How does a binder get a specific grip on a surface made largely of aromatic rings and greasy side chains, with polar loops at its edge? That is the problem posed by this site on a heavy metal-binding domain-containing protein, and the binder here is a nanobody. All structures and outcomes below are model predictions, not experimental results.

The target sequence is: MILTTTNNIENFKIVDYLGIVTGTAYDSSYTSNGTRMSFKDMFSMSKYYEKYTLGLESIKEKAFQNLKDNATKLGANAVVGIQLDVEPLANSSTLLVSITGTAVKVA

The starting nanobody is: QVQLVESGGGLVQAGGSLRLSCAASGSIASNAIKGWYRQAPGKERELVAAINSEGSTKYADSVKGRFTISRDNAKNTVYLQMNSLKPEDTAVYYCNFRGVRVRRTRPVKENYWGKGTPVTVSS

In silico complex, binder last:
């Protein structure tokens, strides 16, 4: 399945518009995988940033997989016009990733 | 956009106590590490105490047992209770907030320093 933020895919034509699809996922980006920081790392901003980044990428991967699964259910072979949004929930370590796009069939 | 304002410094006799406060104006990452640093004339800035978002604390050996860091997350404020003060504790004390938040779908490090509050301990 082809995923793109562009409205078109070069050298392909959209032959069917199959609808709007979404992929969502949420979790705690730096604590959700059960890995505890060492005592040394609890005060290291570089390690904090690294773990936060890995957690966020994991949530994004889940959201993209959900998007692909939902597009496949519609018979799509591509999703165009993809937009990604990341929102922290207030007073929480939970991040919400939301991905939207248009499920299409290209040829 | 975030300003940190320290208060509670001043002149105190050896053996005395002071309580420093540092309040943040604006939004602070919920994972912020908050701390106090100090710099005496002619010396490098050194860590005094830090508290992370989970409540774990860290102290410089020279102040352990005498100083206590605490926080009030609802007020975005960090405190340093300084007991049994010694002349070698004389310095400008700075608060520091560091954290990670998401901006435009990417993680961003944030690091804020206060202007400092002088503490003088006389013998």
């Amino acid at each position: 399945m082809i995923l793109t933020t562009t409205n078109n895919i070069e050298n392909f034509k959209i032959v069917d518009y199959l609808g709007i699809v979404t992929g969502t996922a949420y979790d705690s980006s730096y604590t959700s995988n059960g890995t505890r920081m060492s005592f040394k790392d609890m005060f290291s901003m570089s390690k904090y940033y690294e773990k936060y980044t890995l957690g966020l990428e994991s949530i994004k991967e889940k959201a993209f997989q959900n998007l692909k699964d939902n597009a496949t259910k519609l018979g799509a072979n591509a999703v165009v016009g993809i937009q990604l949004d990341v929102e922290p929930l207030a007073n929480s370590s939970t991040l919400l990733v939301s991905i939207t796009g248009t499920a299409v069939k290209v040829a | 956009q975030v300003q940190l304002v320290e208060s509670g410094g001043g002149l105190v006799q050896a053996g005395g106590s002071l309580r420093l406060s540092c309040a943040a104006s604006g939004s602070i990452a919920s994972n912020a590490i908050k701390g106090w640093y100090r710099q005496a004339p002619g010396k490098e800035r050194e860590l005094v105490a830090a508290i992370n978002s989970e409540g774990s604390t860290k102290y410089a050996d020279s102040v352990k047992g005498r100083f206590t860091i605490s926080r009030d997350n609802a007020k975005n404020t960090v405190y340093l209770q300084m007991n049994s003060l010694k002349p070698e504790d004389t310095a400008v004390y700075y608060c520091n907030f560091r954290g990670v938040r998401v901006r435009r779908t990417r993680p961003v490090k944030e690091n804020y320093w206060g202007k400092g509050t002088p503490v003088t301990v006389s013998s």

Numbering is sequential along each chain, not by an antibody scheme. Every swap is in the binder, and each trial is built on and compared with the best design so far.

Binder Ile51, in CDR2, grazes target Phe43, while Lys109, in CDR3, lies against target Met45 and Tyr49. Would p.Ile51Glu with p.Lys109Phe make a stronger or a weaker candidate? Weaker, the prediction suggests. The variant cannot be placed reliably on the target, so contacts offer no explanation, though charging a hydrophobic position could disturb CDR2.

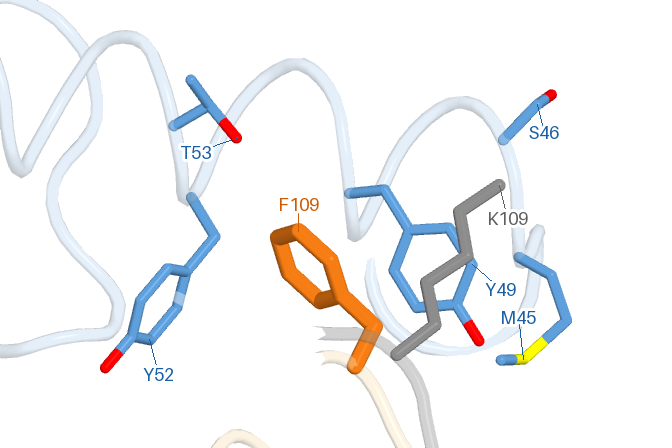
The p.Lys109Phe swap near target Met45 and Tyr49, with the old side chain gray, the new one orange and target residues blue. These views use one predicted model apiece and draw its polar contacts as dashes; the text follows the consensus of the predictions, so the two can differ.

In CDR3, Arg98 hydrogen-bonds to the backbone of target Phe43 and touches Met45, and Val102 sits against target Tyr52, Val86 and Leu95. Is p.Arg98Leu with p.Val102Leu predicted to bind more strongly? No, more weakly. Its placement is uncertain. Leucine cannot make arginine's side-chain hydrogen bond, but either swap could be responsible.

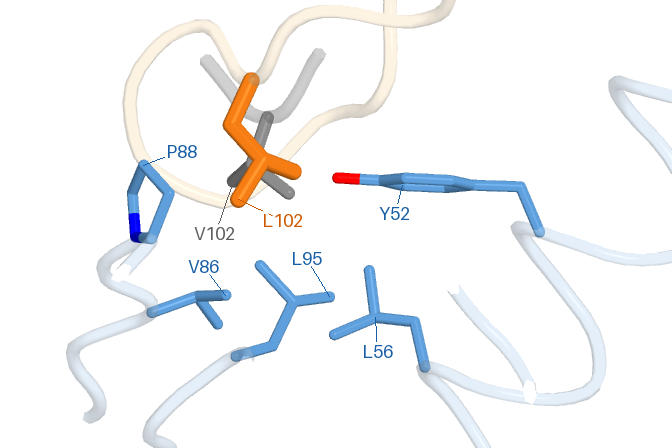
The p.Val102Leu swap near target Tyr52, Val86 and Leu95.

CDR3's Pro107 rests on target Tyr49, Tyr52 and Thr53, and Lys109 on target Met45 and Tyr49. What do p.Pro107Leu and p.Lys109Val do to recognition? It is predicted to suffer. No dependable binding mode emerges, perhaps because the loop needs proline's stiffness.

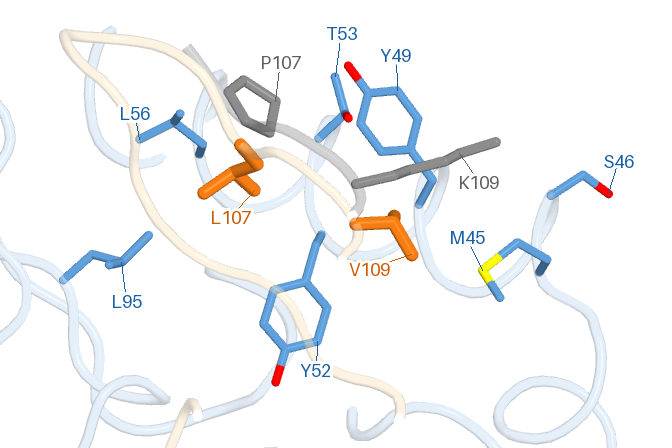
The p.Pro107Leu and p.Lys109Val swaps near target Met45, Tyr49 and Tyr52.

Ser56, in CDR2, brushes target Met42 and Phe43, and Pro107 still meets the target's Tyr49, Tyr52 and Thr53. Would p.Ser56Ala with p.Pro107Arg be stronger or weaker? Far weaker, by prediction. The complex is too uncertain to read, but a flexible, charged arginine seems a poor substitute for a compact ring against tyrosines.

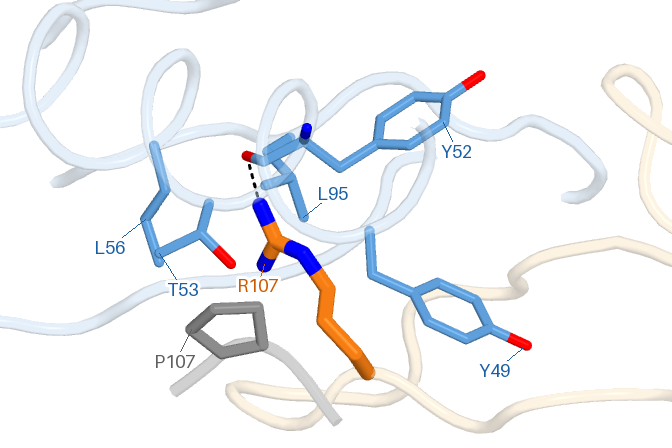
The p.Pro107Arg swap near target Tyr49, Tyr52 and Thr53.

Asn52, in CDR2, touches target Phe43, and Lys109 touches target Met45 and Tyr49. Is p.Asn52Thr with p.Lys109Pro a stronger predicted binder? Yes, and both swaps are carried forward. Thr52 meets target Tyr30 and Phe39, while Pro109 keeps Tyr49. Binder Ala50 gains target Phe39 and Glu54 gains target Ser93, although Thr105 loses its backbone hydrogen bond to target Lys60. Threonine's methyl group may suit the rings, and proline may steady CDR3, but their contributions cannot be separated.

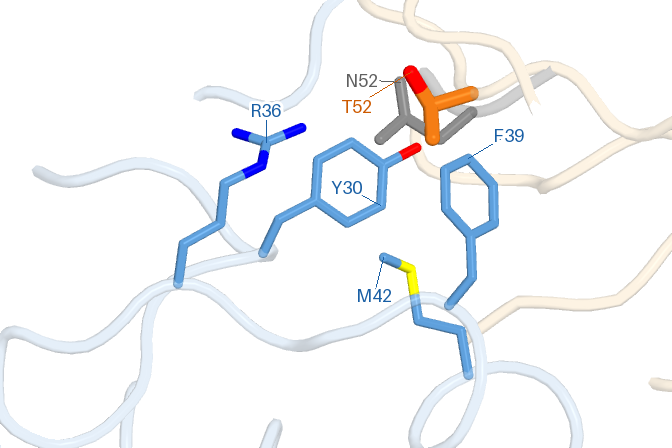
The p.Asn52Thr swap near target Tyr30 and Phe39.

Thr52 now lies against target Tyr30 and Phe39. Its CDR2 neighbour Glu54 touches target Tyr30, hydrogen-bonds to Ser28 and Ser93, and forms a salt bridge with Arg36. How do p.Thr52Asn and p.Glu54Asp affect recognition? Predicted recognition suffers badly. With no reliable complex to inspect, the loss of threonine's methyl and the acid's shorter reach both remain possible causes.

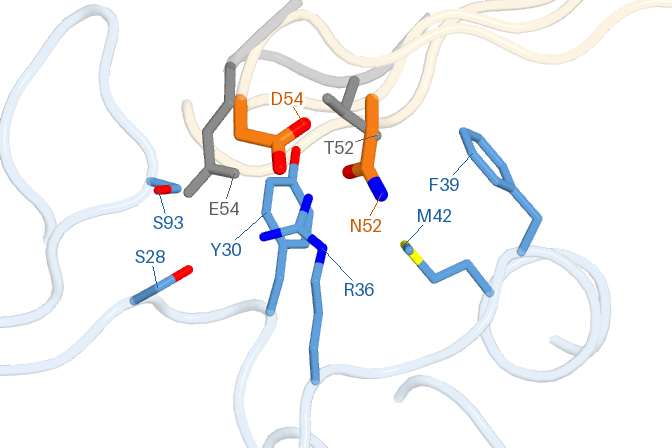
The p.Glu54Asp and p.Thr52Asn swaps near target Tyr30, Arg36, Phe39 and Ser93.

In CDR3, Val100 nestles among target Tyr48, Tyr49 and Tyr52, while Arg104 only skims target Val86. Would p.Val100Phe with p.Arg104Thr be a stronger or a weaker candidate? Much weaker, the model suggests. It finds no trustworthy placement. A phenyl ring may be too large for the space valine fills, though the other swap may also matter.

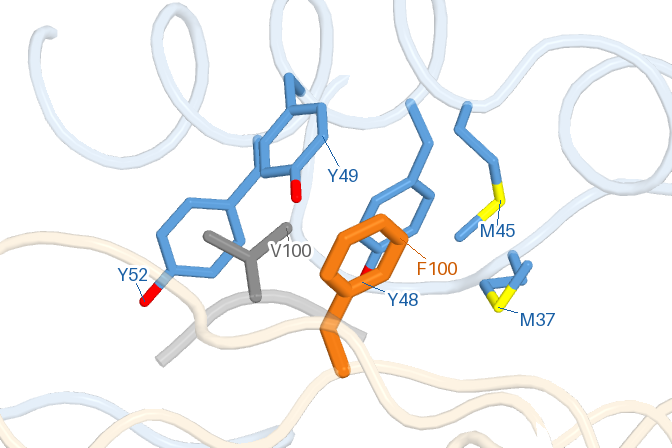
The p.Val100Phe swap near target Tyr48, Tyr49 and Tyr52.

Ser30, in CDR1, hydrogen-bonds to the backbone of target Leu89 and Ser92. Arg98 bonds to the target's Phe43 backbone and lies against Phe43 and Met45. Is p.Ser30Asn with p.Arg98Leu expected to bind more strongly? No, more weakly. Asn30 bonds to the backbone of target Pro88 and Leu89 and touches Ala90. Leu98 contacts target Phe43, Met45 and Tyr48 but makes no hydrogen bond. Since both variants carrying Leu98 fare worse, greasy contact probably does not replace that bond.

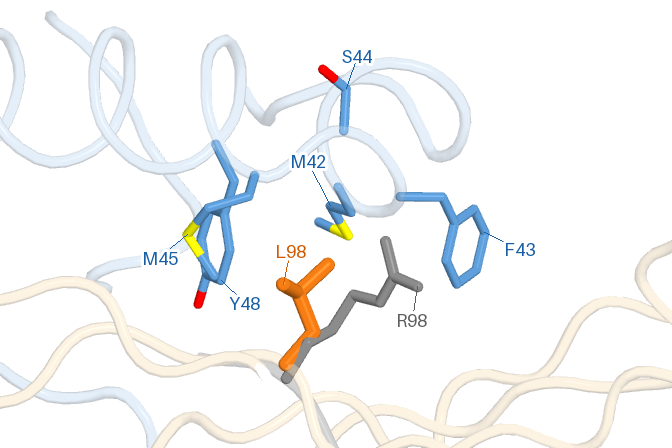
The p.Arg98Leu swap near target Phe43, Met45 and Tyr48.

Arg98 holds target Phe43 and Met45 as before. Pro107 now touches target Tyr49, Tyr52 and Leu56, with a backbone hydrogen bond to Tyr49. What do p.Arg98Phe and p.Pro107Tyr do to recognition? It is predicted to suffer greatly. The variant has no well-defined position on the target. Its new rings may crowd the site while sacrificing arginine's hydrogen bond and proline's rigidity.

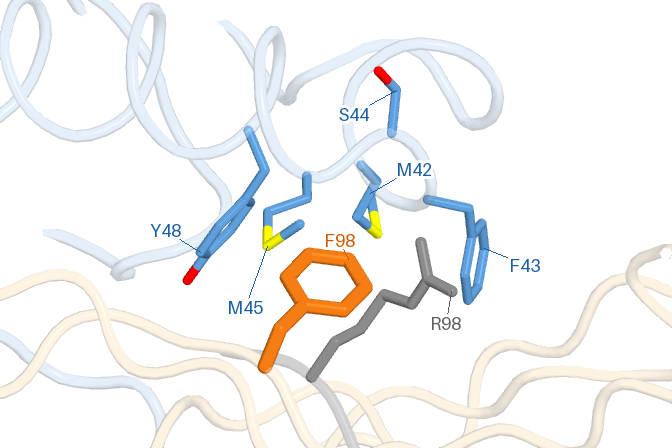
The p.Arg98Phe swap near target Phe43, Met45 and Tyr48.

Lys58, in CDR2, lies across target Phe39 and Phe43, and Pro109 touches target Tyr49. Would p.Lys58Asp with p.Pro109Met be stronger or weaker? Weaker, according to the prediction. Asp58 keeps only target Phe39. Met109 adds target Met45, but binder Val102 loses target Pro88. A looser CDR3 or the shorter side chain at 58 could be the cause.

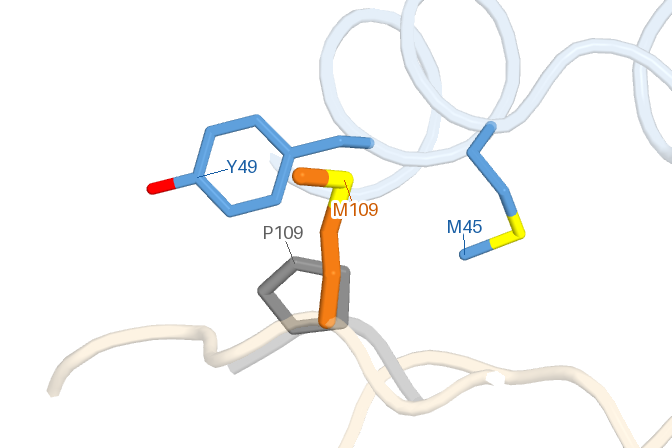
The p.Pro109Met swap near target Met45 and Tyr49.

Lys58 has the same partners, and CDR3's Asn111 touches target Met45. Is p.Lys58Asp with p.Asn111Asp a stronger predicted binder? No, it looks equivalent, and the swaps are not kept. Asp58 contacts target Phe39 and Phe43, and Asp111 retains Met45. Because aspartate is tolerated here, losing Pro109 becomes the likelier explanation for the previous trial.

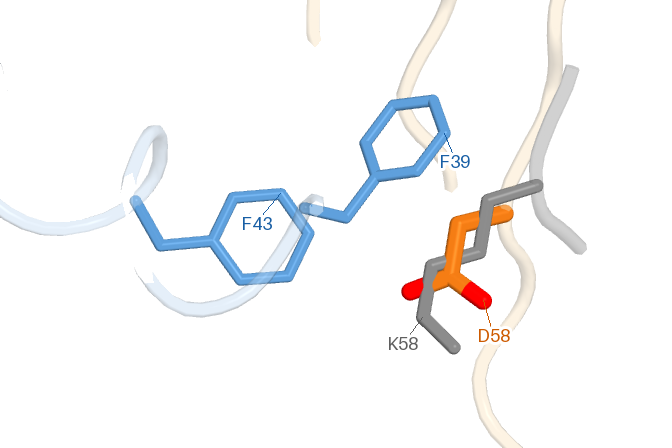
The p.Lys58Asp swap near target Phe39 and Phe43.

Alongside Lys58 on the target's phenylalanines, consider CDR3's Glu110, which is at the fringe of target Met45. How do p.Lys58Glu and p.Glu110Asp affect recognition? Predicted recognition is essentially the same, and neither is kept. Glu58 touches only target Phe39, and Asp110 remains peripheral. The sign of the charge at 58 appears to matter little.

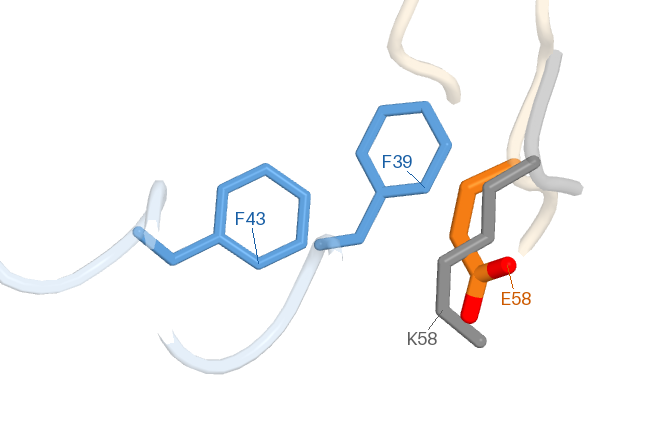
The p.Lys58Glu swap near target Phe39 and Phe43.

Arg104 makes slight contact with target Val86, and Pro107 sits against target Tyr49, Tyr52 and Leu56. Would p.Arg104Thr with p.Pro107Val be a stronger or a weaker candidate? Far weaker, the model predicts, and its placement is doubtful. Every replacement of Pro107 has fared poorly, suggesting that its ring matters. However, each came with a second swap, and Thr104 has appeared in another poor variant.

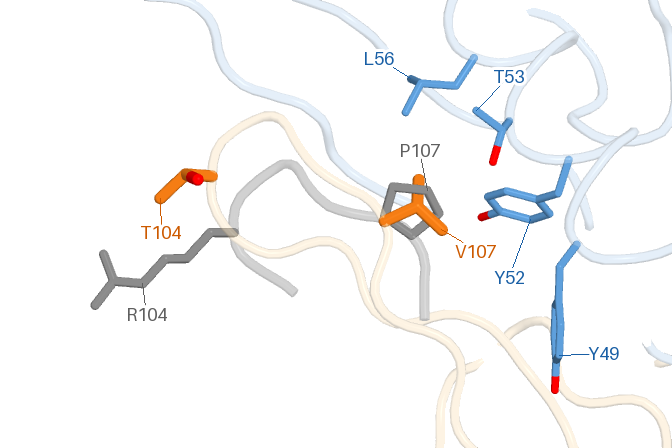
The p.Pro107Val and p.Arg104Thr swaps near target Tyr49, Tyr52 and Leu56.

Glu54 engages target Ser28, Tyr30, Arg36 and Ser93, while Val102 touches target Tyr52, Val86 and Pro88. Is p.Glu54Asp with p.Val102Ile expected to bind more strongly? Yes, and both swaps are carried forward. Asp54 keeps target Tyr30 and the Arg36 salt bridge, though not the serine hydrogen bonds, and binder Ser56 gains a hydrogen bond to Arg36. Ile102 keeps valine's partners and may fill the space better while preserving the branching near the backbone that leucine lacks. Asp54 is tolerated here, so its earlier poor showing probably involved the accompanying Asn52.

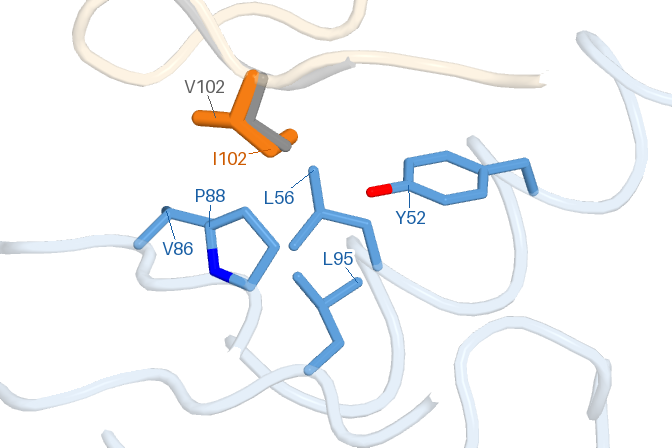
The p.Val102Ile swap near target Tyr52, Val86 and Pro88.

In this design Lys58 touches target Phe39, and Glu110 scarcely reaches target Met45. What do p.Lys58Tyr and p.Glu110Tyr do to recognition? Predicted recognition improves greatly, and both are carried forward. Tyr58 spans target Phe39 and Phe43, while Tyr110 remains peripheral. In CDR1, Asn31 leaves target Tyr30 and Tyr48 to touch Ala90 and hydrogen-bond to the backbone of Leu89 and Asn91. Aromatic contact at 58 is a plausible reason, but no variant isolates it.

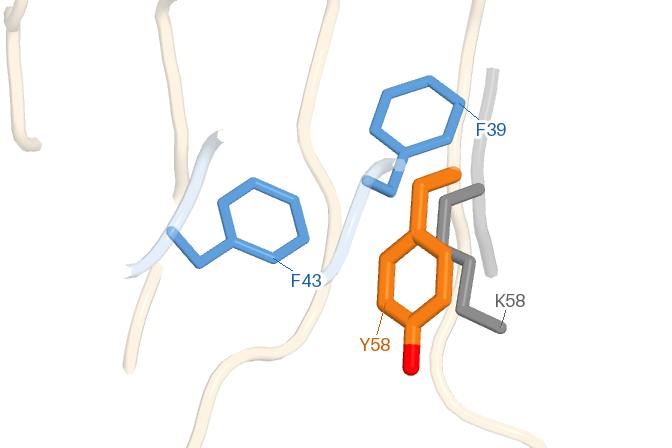
The p.Lys58Tyr swap near target Phe39 and Phe43.

Tyr58 covers target Phe39 and Phe43, and Tyr110 grazes target Met45. Would p.Tyr58Glu with p.Tyr110Asp be stronger or weaker? Far weaker, by prediction. Glu58 keeps only target Phe39, Asp110 stays peripheral, and binder Asn31 returns to target Tyr30, losing its bonds to Leu89 and Asn91. These same acids were neutral replacements earlier, so the drop probably reflects losing what the tyrosines provide.

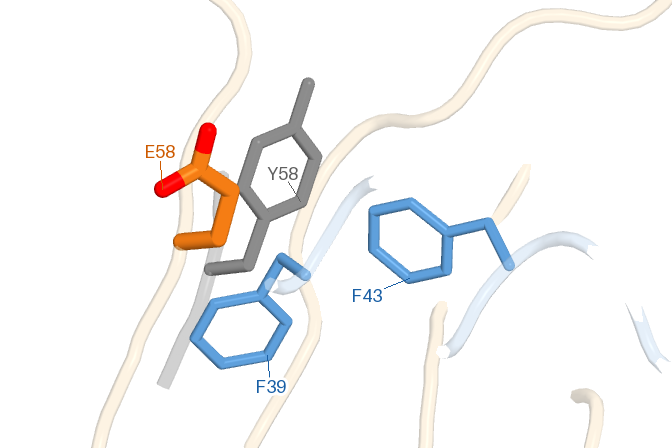
The p.Tyr58Glu swap near target Phe39 and Phe43.

The best design overall carries p.Asn52Thr, p.Glu54Asp, p.Lys58Tyr, p.Val102Ile, p.Lys109Pro and p.Glu110Tyr. It is predicted to be far better than the start, with a confidently modelled interface.

Its sequence is: QVQLVESGGGLVQAGGSLRLSCAASGSIASNAIKGWYRQAPGKERELVAAITSDGSTYYADSVKGRFTISRDNAKNTVYLQMNSLKPEDTAVYYCNFRGVRIRRTRPVPYNYWGKGTPVTVSS

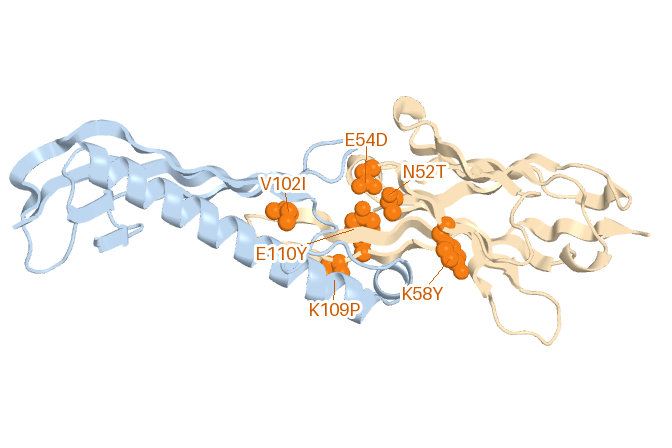
The whole final complex, with the target pale blue, the binder pale orange and side chains that differ from the start as orange spheres.

What, then, does this target want? In CDR2, the predictions favor threonine at 52 against target Tyr30 and Phe39, an acid at 54 facing target Arg36, and tyrosine at 58 over target Phe39 and Phe43. That tyrosine was tested only with Tyr110, whose role the contacts do not explain. In CDR1, Asn31 supplies hydrogen bonds to the backbone of the target loop from Leu89 to Ser92.

In CDR3, they favor Arg98 bonding to the target's Phe43 backbone, compact Val100 among the target's tyrosines, Ile102 against target Val86 and Pro88, and prolines at 107 and 109 beside target Tyr49. They disfavor hydrophobic replacements for Arg98, a bulky ring at 100, removal of either proline, and acids in place of the tyrosines at 58 and 110. Because swaps always came in pairs, each preference is an inference, but together they suggest that fit, loop rigidity and well-placed hydrogen bonds count for more than added greasy surface.